Target, a UspA domain protein from Halobacteria: MYTRILIPTDGSEGATLAAKQGVDLAKTYDSALHVIHVVDLHPPYTEVDLERLYAAFEKAGQEAIDEAVDQAEAAGVCSIEATILEGSPAIAILEYADKHDIDLIVMGTHGRRGIRRYLIGSVAERVVRLASVPVLTVRMSNDPPSIDP

Starting minibinder, 92 residues: NEESEENELDADEKSEAAVELFKKAIESLLDSKDDNLEISVYFPAKNLSKVLAETVEFMGELKADLLMIVKEKDGIARITLRKKGGKKDEKQ

Backbone model:
């Protein structure tokens, strides 16, 4: 059914909710679970301390990954791969999914900052529009509206 | 006829896979203590009619009292499921 499930996470409440659904699905279908976080390397401004910003994002990303992996282990998921990627989040997610033959992407629609996405728009919106596999999204109803296809 | 049977079987398999995803989403929503949880699945619009019909049938079998929202655009279908948030939009 679903053999390889991808959970991109940023550690937000939305990502935690999505990880719970993705872990439950992986347990149900005995899927290989892939947990990733993408560190965005390309802020638009040269005045930003890029090394400090990157280090903070990488640390938060590792914490987010650890949380999702802990959930998966507690649920009894037997195959878990976890990776930090660098790049444009939507592109990195889509390229990872293609490279690893992911057949389901499970993600939140709102990141660490809730209604604000990285200055380039919604990662989930791009993933939904461009993915070649089903995308399951999770949100709270008091968050901003769901993504239109 | 062999090509026709193969195409029909392949479409059934993709529809069944999508329906299983919605069956799990329905069960998760019914088991959740959070009345505000919303789960959406995006999939190819060509499968929408079959996926929708079977998902509704499963909701009926469970007597699931869920709100379902369906949209389709640019070849992509979305079905969204959530608990009904009380009687805000119903007459009292």
């Amino acid at each position: 059914m679903y053999t390889r499930i991808l959970i991109p996470t940023d550690g937000s409440e939305g990502a935690t909710l999505a990880a719970k659904q993705g872990v439950d699905l992986a347990k149900t279908y005995d899927s290989a679970l892939h947990v990733i976080h993408v560190v965005d390397l390309h802020p638009p401004y040269t005045e930003v301390d890029l090394e400090r910003l990157y280090a903070a994002f990488e640390k938060a990303g590792q914490e987010a990954i650890d949380e999702a992996v802990d959930q998966a282990e507690a649920a009894g998921v037997c195959s878990i791969e976890a990776t930090i990627l660098e790049g444009s989040p939507a592109i990195a997610i889509l390229e990872y999914a293609d490279k690893h033959d992911i057949d389901l992407i499970v993600m939140g629609t709102h990141g660490r900052r809730g209604i604000r996405r990285y200055l380039i728009g919604s990662v989930a919106e791009r993933v939904v529009r461009l993915a070649s596999v089903p995308v399951l999204t999770v949100r709270m109803s008091n968050d901003p509206p769901s993504i239109d296809p | 006829n062999e090509e026709s049977e193969e195409n029909e079987l392949d479409a059934d398999e993709k529809s069944e896979a999508a329906v299983e995803l919605f069956k799990k989403a329905i069960e998760s929503l019914l088991d959740s203590k959070d009345d505000n949880l919303e789960i959406s699945v995006y999939f190819p619009a060509k499968n929408l009619s079959k996926v929708l019909a079977e998902t509704v049938e499963f909701m009926g079998e469970l007597k699931a009292d869920l709100l379902m929202i369906v949209k389709e655009k640019d070849g992509i279908a979305r079905i969204t499921l959530r608990k009904k948030g009380g009687k805000k939009d119903e007459k009292q």

The site had two main parts. The binder's first strand paired with the target strand running from V135 to R139, with backbone hydrogen bonds from binder E38, S40 and Y42. The binder's first helix lay across target M1 and Y2 and the helix carrying Q21, D24, L25 and Y29. All structures and binding outcomes here were computed, not measured.

Round 1 tried Y42F on the binder's first strand. Y42 had rested against target V128, V135, T137 and P149 and hydrogen-bonded to the backbones of V135 and I147. Introducing Y42F decreased the predicted affinity. Phenylalanine kept the strand pairing and the V128 and T137 contacts, but lost the I147 bond and the packing with V135 and P149. The missing hydroxyl had probably helped hold the target's tail against the binder.

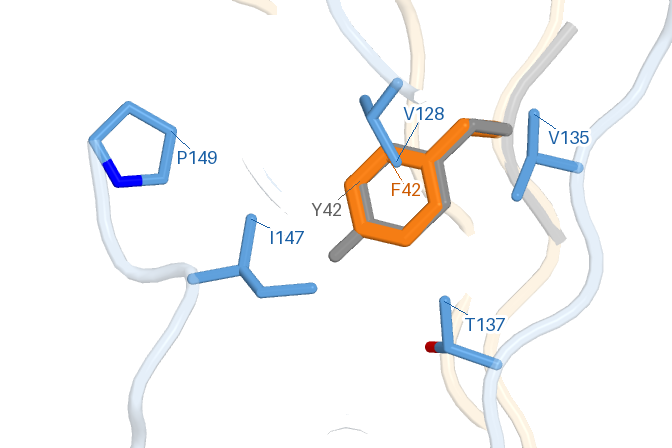
Y42F, with the old side chain in gray, the new one in orange, and target V128, V135, T137, I147 and P149 in blue. The close-ups each come from a single predicted structure, whose polar contacts are dashed; the text counts only contacts that most of the models share.

Round 2 made I39Y on the same strand, where isoleucine touched target Q21 and L136. This variant was predicted to bind far less tightly than the baseline. Tyrosine kept both contacts and hydrogen-bonded to Q21, and binder R82 gained a bond to target S141. However, binder S28, D34 and V41 lost their respective contacts with target Q21, M140 and L136, suggesting that the large ring disturbed the surrounding fit.

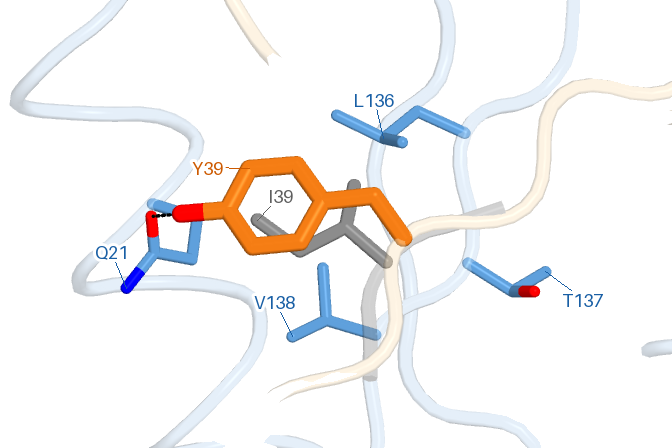
I39Y beside target Q21, L136, T137 and V138.

Round 3 tested A17V in the binder's first helix. The alanine sat against target M1 and Y2, with a backbone hydrogen bond to Y2. The change was strongly unfavorable for modelled binding. Valine made no stable contact with the target, perhaps because a side chain that branches at its beta carbon fits poorly at such a close helical contact.

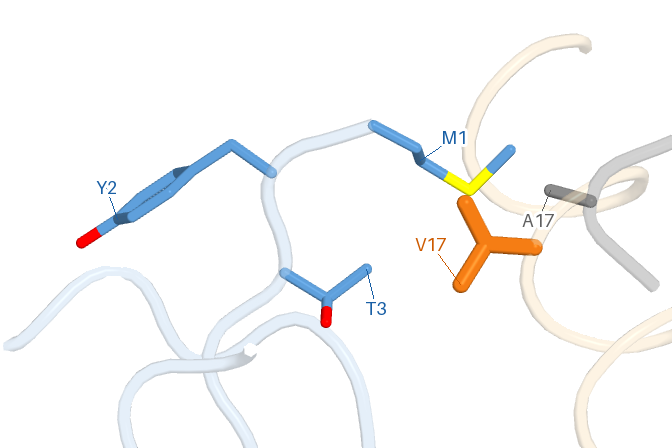
A17V with target M1, Y2 and T3.

Round 4 moved along that helix to K24Q, replacing a lysine that lay against target D24 and L25. The computed call was neutral, and the starting design remained the baseline. Glutamine kept only L25. Elsewhere, binder E20 traded its backbone hydrogen bond with target Y29 for a side-chain one, and binder I76 left target R129. The lysine's contact with D24 seemed dispensable.

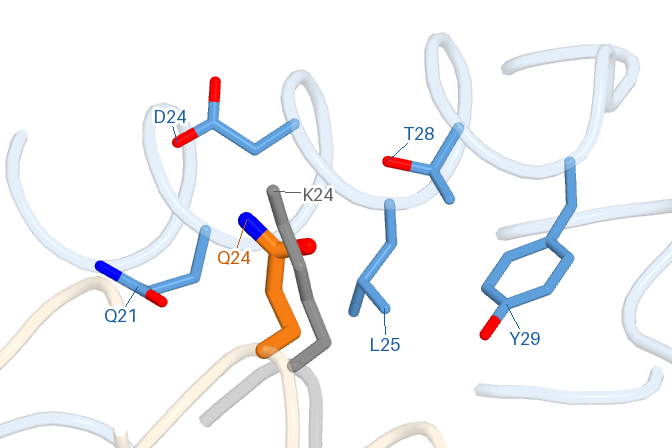
K24Q among target Q21, D24, L25, T28 and Y29.

Round 5 made D34Y in the binder loop before the first strand, where aspartate touched target M140. As a result, predicted affinity was gained, and D34Y entered the baseline. Tyrosine also packed against M140, while binder N36 gained a hydrogen bond to the backbone of target S141 and E20 made the same trade as in round 4. An aromatic ring is plausibly a better partner for methionine than a charged carboxylate is.

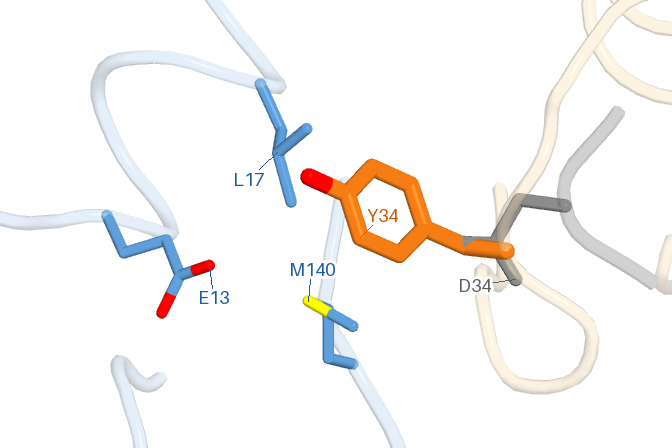
D34Y with target E13, L17 and M140.

Round 6 tried K24H. In the current baseline, the binder's lysine touched target L25 and hydrogen-bonded to T28. Introducing histidine increased the predicted affinity, and it was carried forward with D34Y. H24 kept L25 and hydrogen-bonded to target Q21 instead, while binder A17 regained contact with target M1. The compact, polar ring may have been the right size to serve both Q21 and L25.

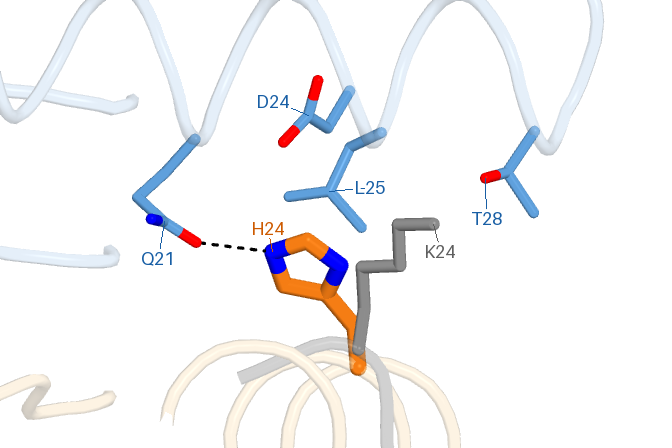
K24H with target Q21, D24, L25 and T28.

Round 7 tested I39L, at the binder isoleucine lying against target Q21 and L136. The variant was modelled as binding less tightly than the baseline. Leucine kept Q21 but touched V138 in place of L136, and binder V41 lost L136 too. Both replacements at position 39 cost that V41 contact, so isoleucine's shape, which also suits a strand, probably helped seat its neighbors.

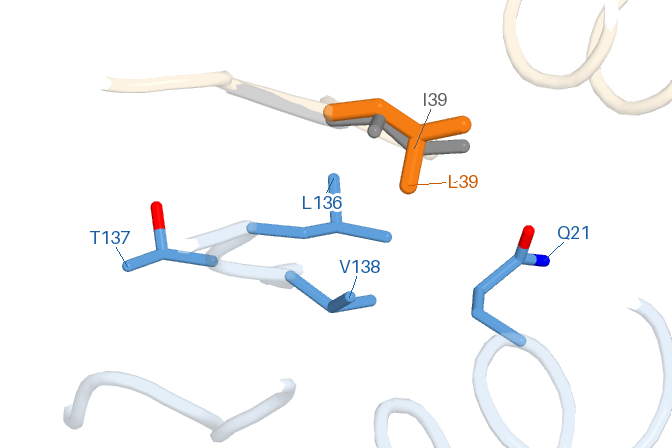
I39L beside target Q21, L136, T137 and V138.

Round 8 made A17I, at the binder alanine nestled against target M1 and Y2. This was strongly unfavorable for predicted binding. Isoleucine kept the packing and backbone bond with Y2 and reached target P134, but lost M1. Like valine, it is beta-branched, which again suggested trouble with bulk next to the helix backbone.

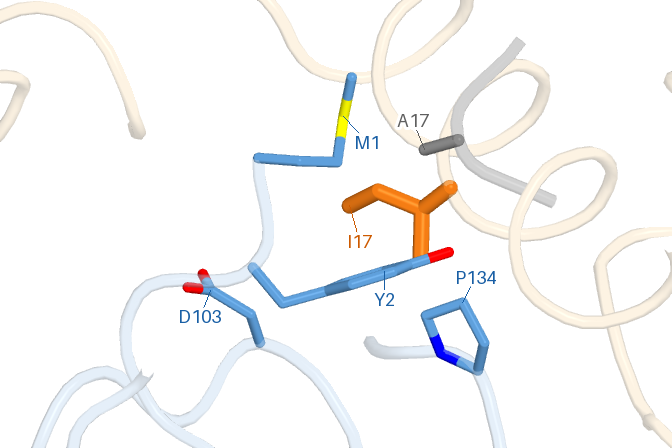
A17I with target M1, Y2, D103 and P134.

Round 9 tried A18E at the next binder position, where alanine only grazed target Y2. The prediction came back neutral, and the change was not kept. E18 made a backbone hydrogen bond to Y2, but its carboxylate found no salt bridge, which may be why nothing was gained.

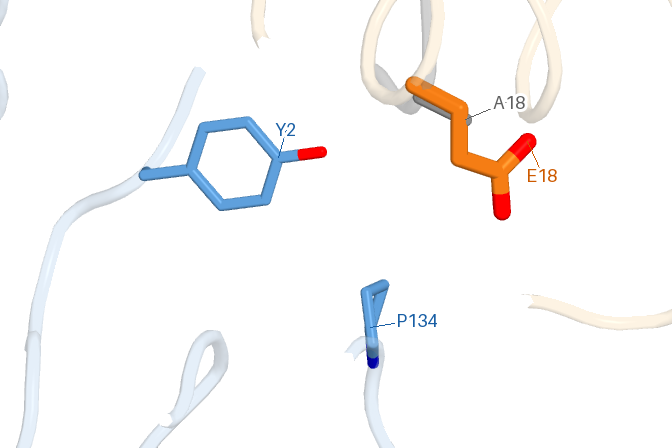
A18E near target Y2 and P134.

Round 10 made E3M in the binder's N-terminal loop, where glutamate had no lasting contact with the target. Predicted affinity was neither gained nor lost, so the baseline stood. Methionine found no partner either, as expected for a position away from the interface.

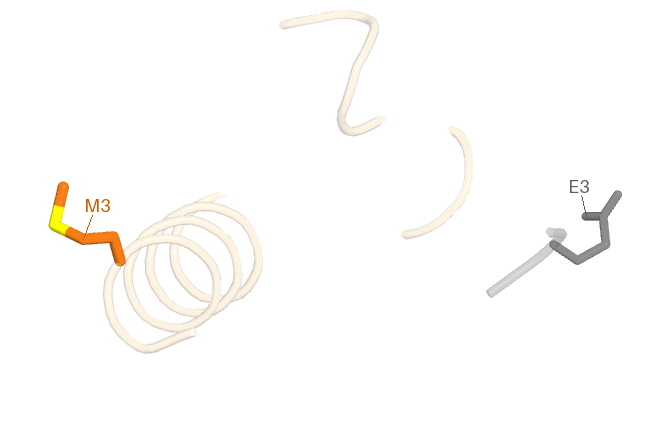
E3M, with the old binder overlaid on the new pose and no target residue near enough to draw.

Round 11 tested S28A in the binder's first helix, where serine hydrogen-bonded to target Q21. Introducing alanine left the computed affinity about the same, and serine stayed. A28 only brushed Q21. The lost bond was apparently worth little, possibly because binder H24 also bonded to Q21.

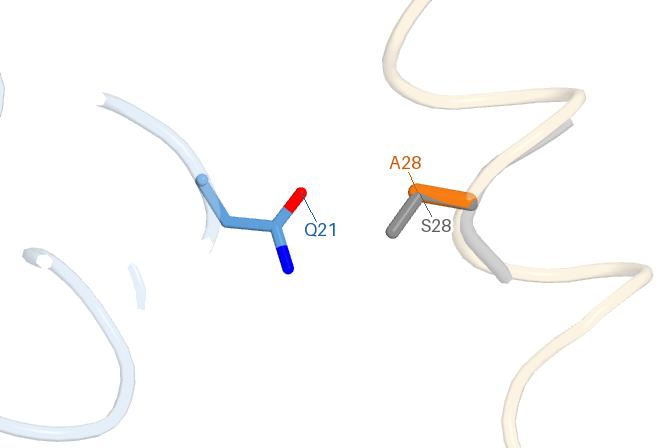
S28A beside target Q21.

Round 12 tried H24M, replacing the binder histidine that bonded to target Q21 and touched L25. This variant was predicted to bind less tightly than the baseline. Methionine lay against D24 and L25, much as the starting lysine had, but made no bond to Q21. Losing that polar contact was the likely cost.

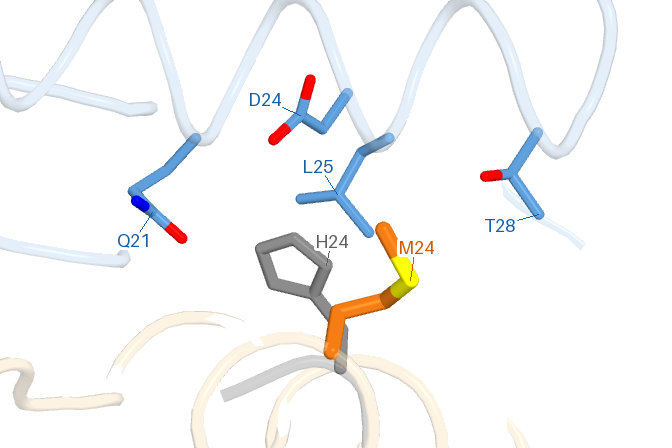
H24M with target Q21, D24, L25 and T28.

Round 13 applied A17V to the baseline now carrying Y34 and H24, in which the alanine still met target M1 and Y2. The change was unfavorable for modelled binding. This time valine held on to Y2, backbone bond included, and binder K71 gained a salt bridge to target D148. M1 was lost again, consistent with beta-branching being the problem.

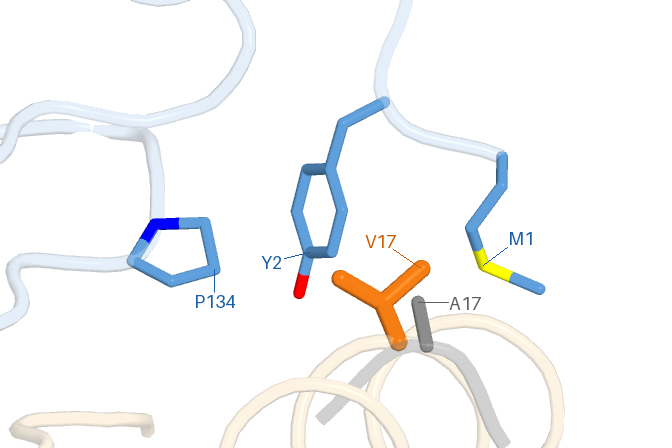
A17V with target M1, Y2 and P134.

Round 14 made H24Y, offering a different ring where the binder's histidine contacted target Q21 and L25. The computed call was unfavorable. Tyrosine hydrogen-bonded to D24 and to both the side chain and backbone of Q21, and packed against D24 and L25. Meanwhile, binder I39 lost Q21, and E20 reverted to its backbone bond with target Y29. Tyrosine's own contacts did not explain the result, though its larger ring may have shifted the packing nearby.

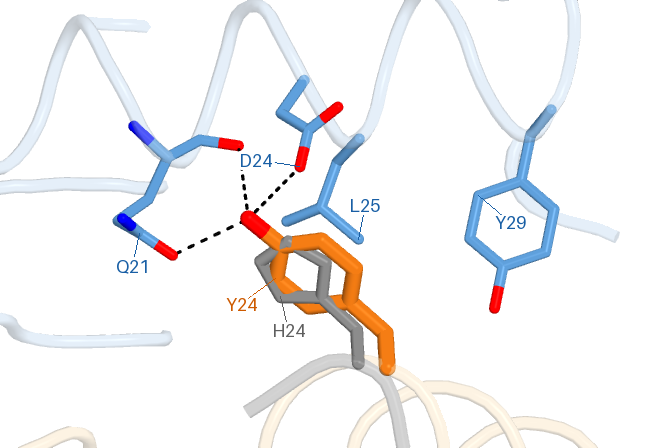
H24Y among target Q21, D24, L25 and Y29.

Round 15 tried A17K, again at the binder alanine against target M1 and Y2. Predicted affinity was neither gained nor lost, and alanine stayed. Lysine preserved those contacts and the backbone bond, and added a salt bridge to target D103 with no evident benefit. Since a long side chain was tolerated, valine and isoleucine probably suffered from their branching more than their size.

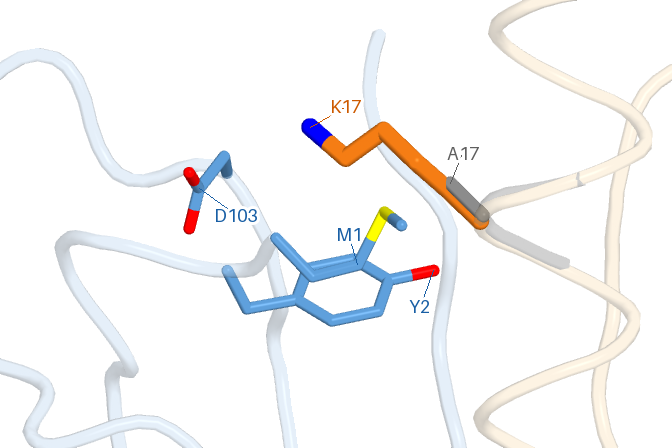
A17K with target M1, Y2 and D103.

The best design overall carried D34Y and K24H. It had a confidently modelled interface and was predicted to bind far better than the start.

Final sequence: NEESEENELDADEKSEAAVELFKHAIESLLDSKYDNLEISVYFPAKNLSKVLAETVEFMGELKADLLMIVKEKDGIARITLRKKGGKKDEKQ

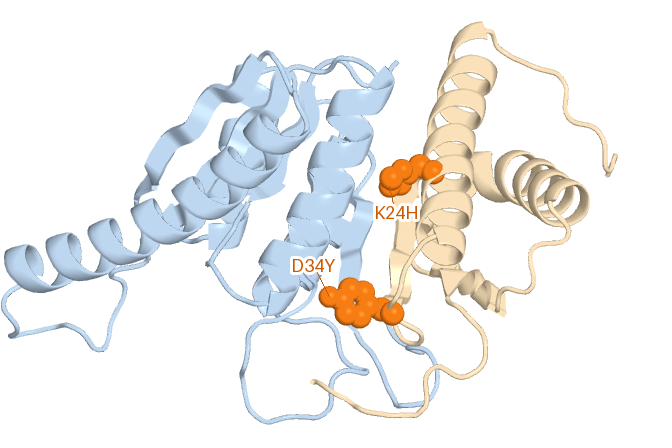
The final complex, with the target in pale blue, the binder in pale orange, and the changed side chains H24 and Y34 as orange spheres.

For this target, the predictions favored a binder strand paired with target V135 to R139, with binder E38 forming a salt bridge to R139 and V41 resting on L136. On that strand they preferred isoleucine at 39 over leucine or tyrosine, and tyrosine at 42 over phenylalanine, although the bond to target I147 was absent from the final model. In the preceding loop they favored an aromatic ring at 34 against target M140, near the backbone bond from binder N36 to target S141.

On the binder helix, the predictions favored histidine at 24, reaching target Q21 and L25, over lysine, methionine or tyrosine. Position 17 needed to keep both target M1 and Y2, as alanine and lysine did, so beta-branched residues were the ones to avoid there. Binder E20 and L21 also contacted the target but were never varied, while the changes at 3, 18 and 28 made little difference. Extra hydrogen bonds did not rescue predicted affinity when a bulky replacement cost its neighbors their packing.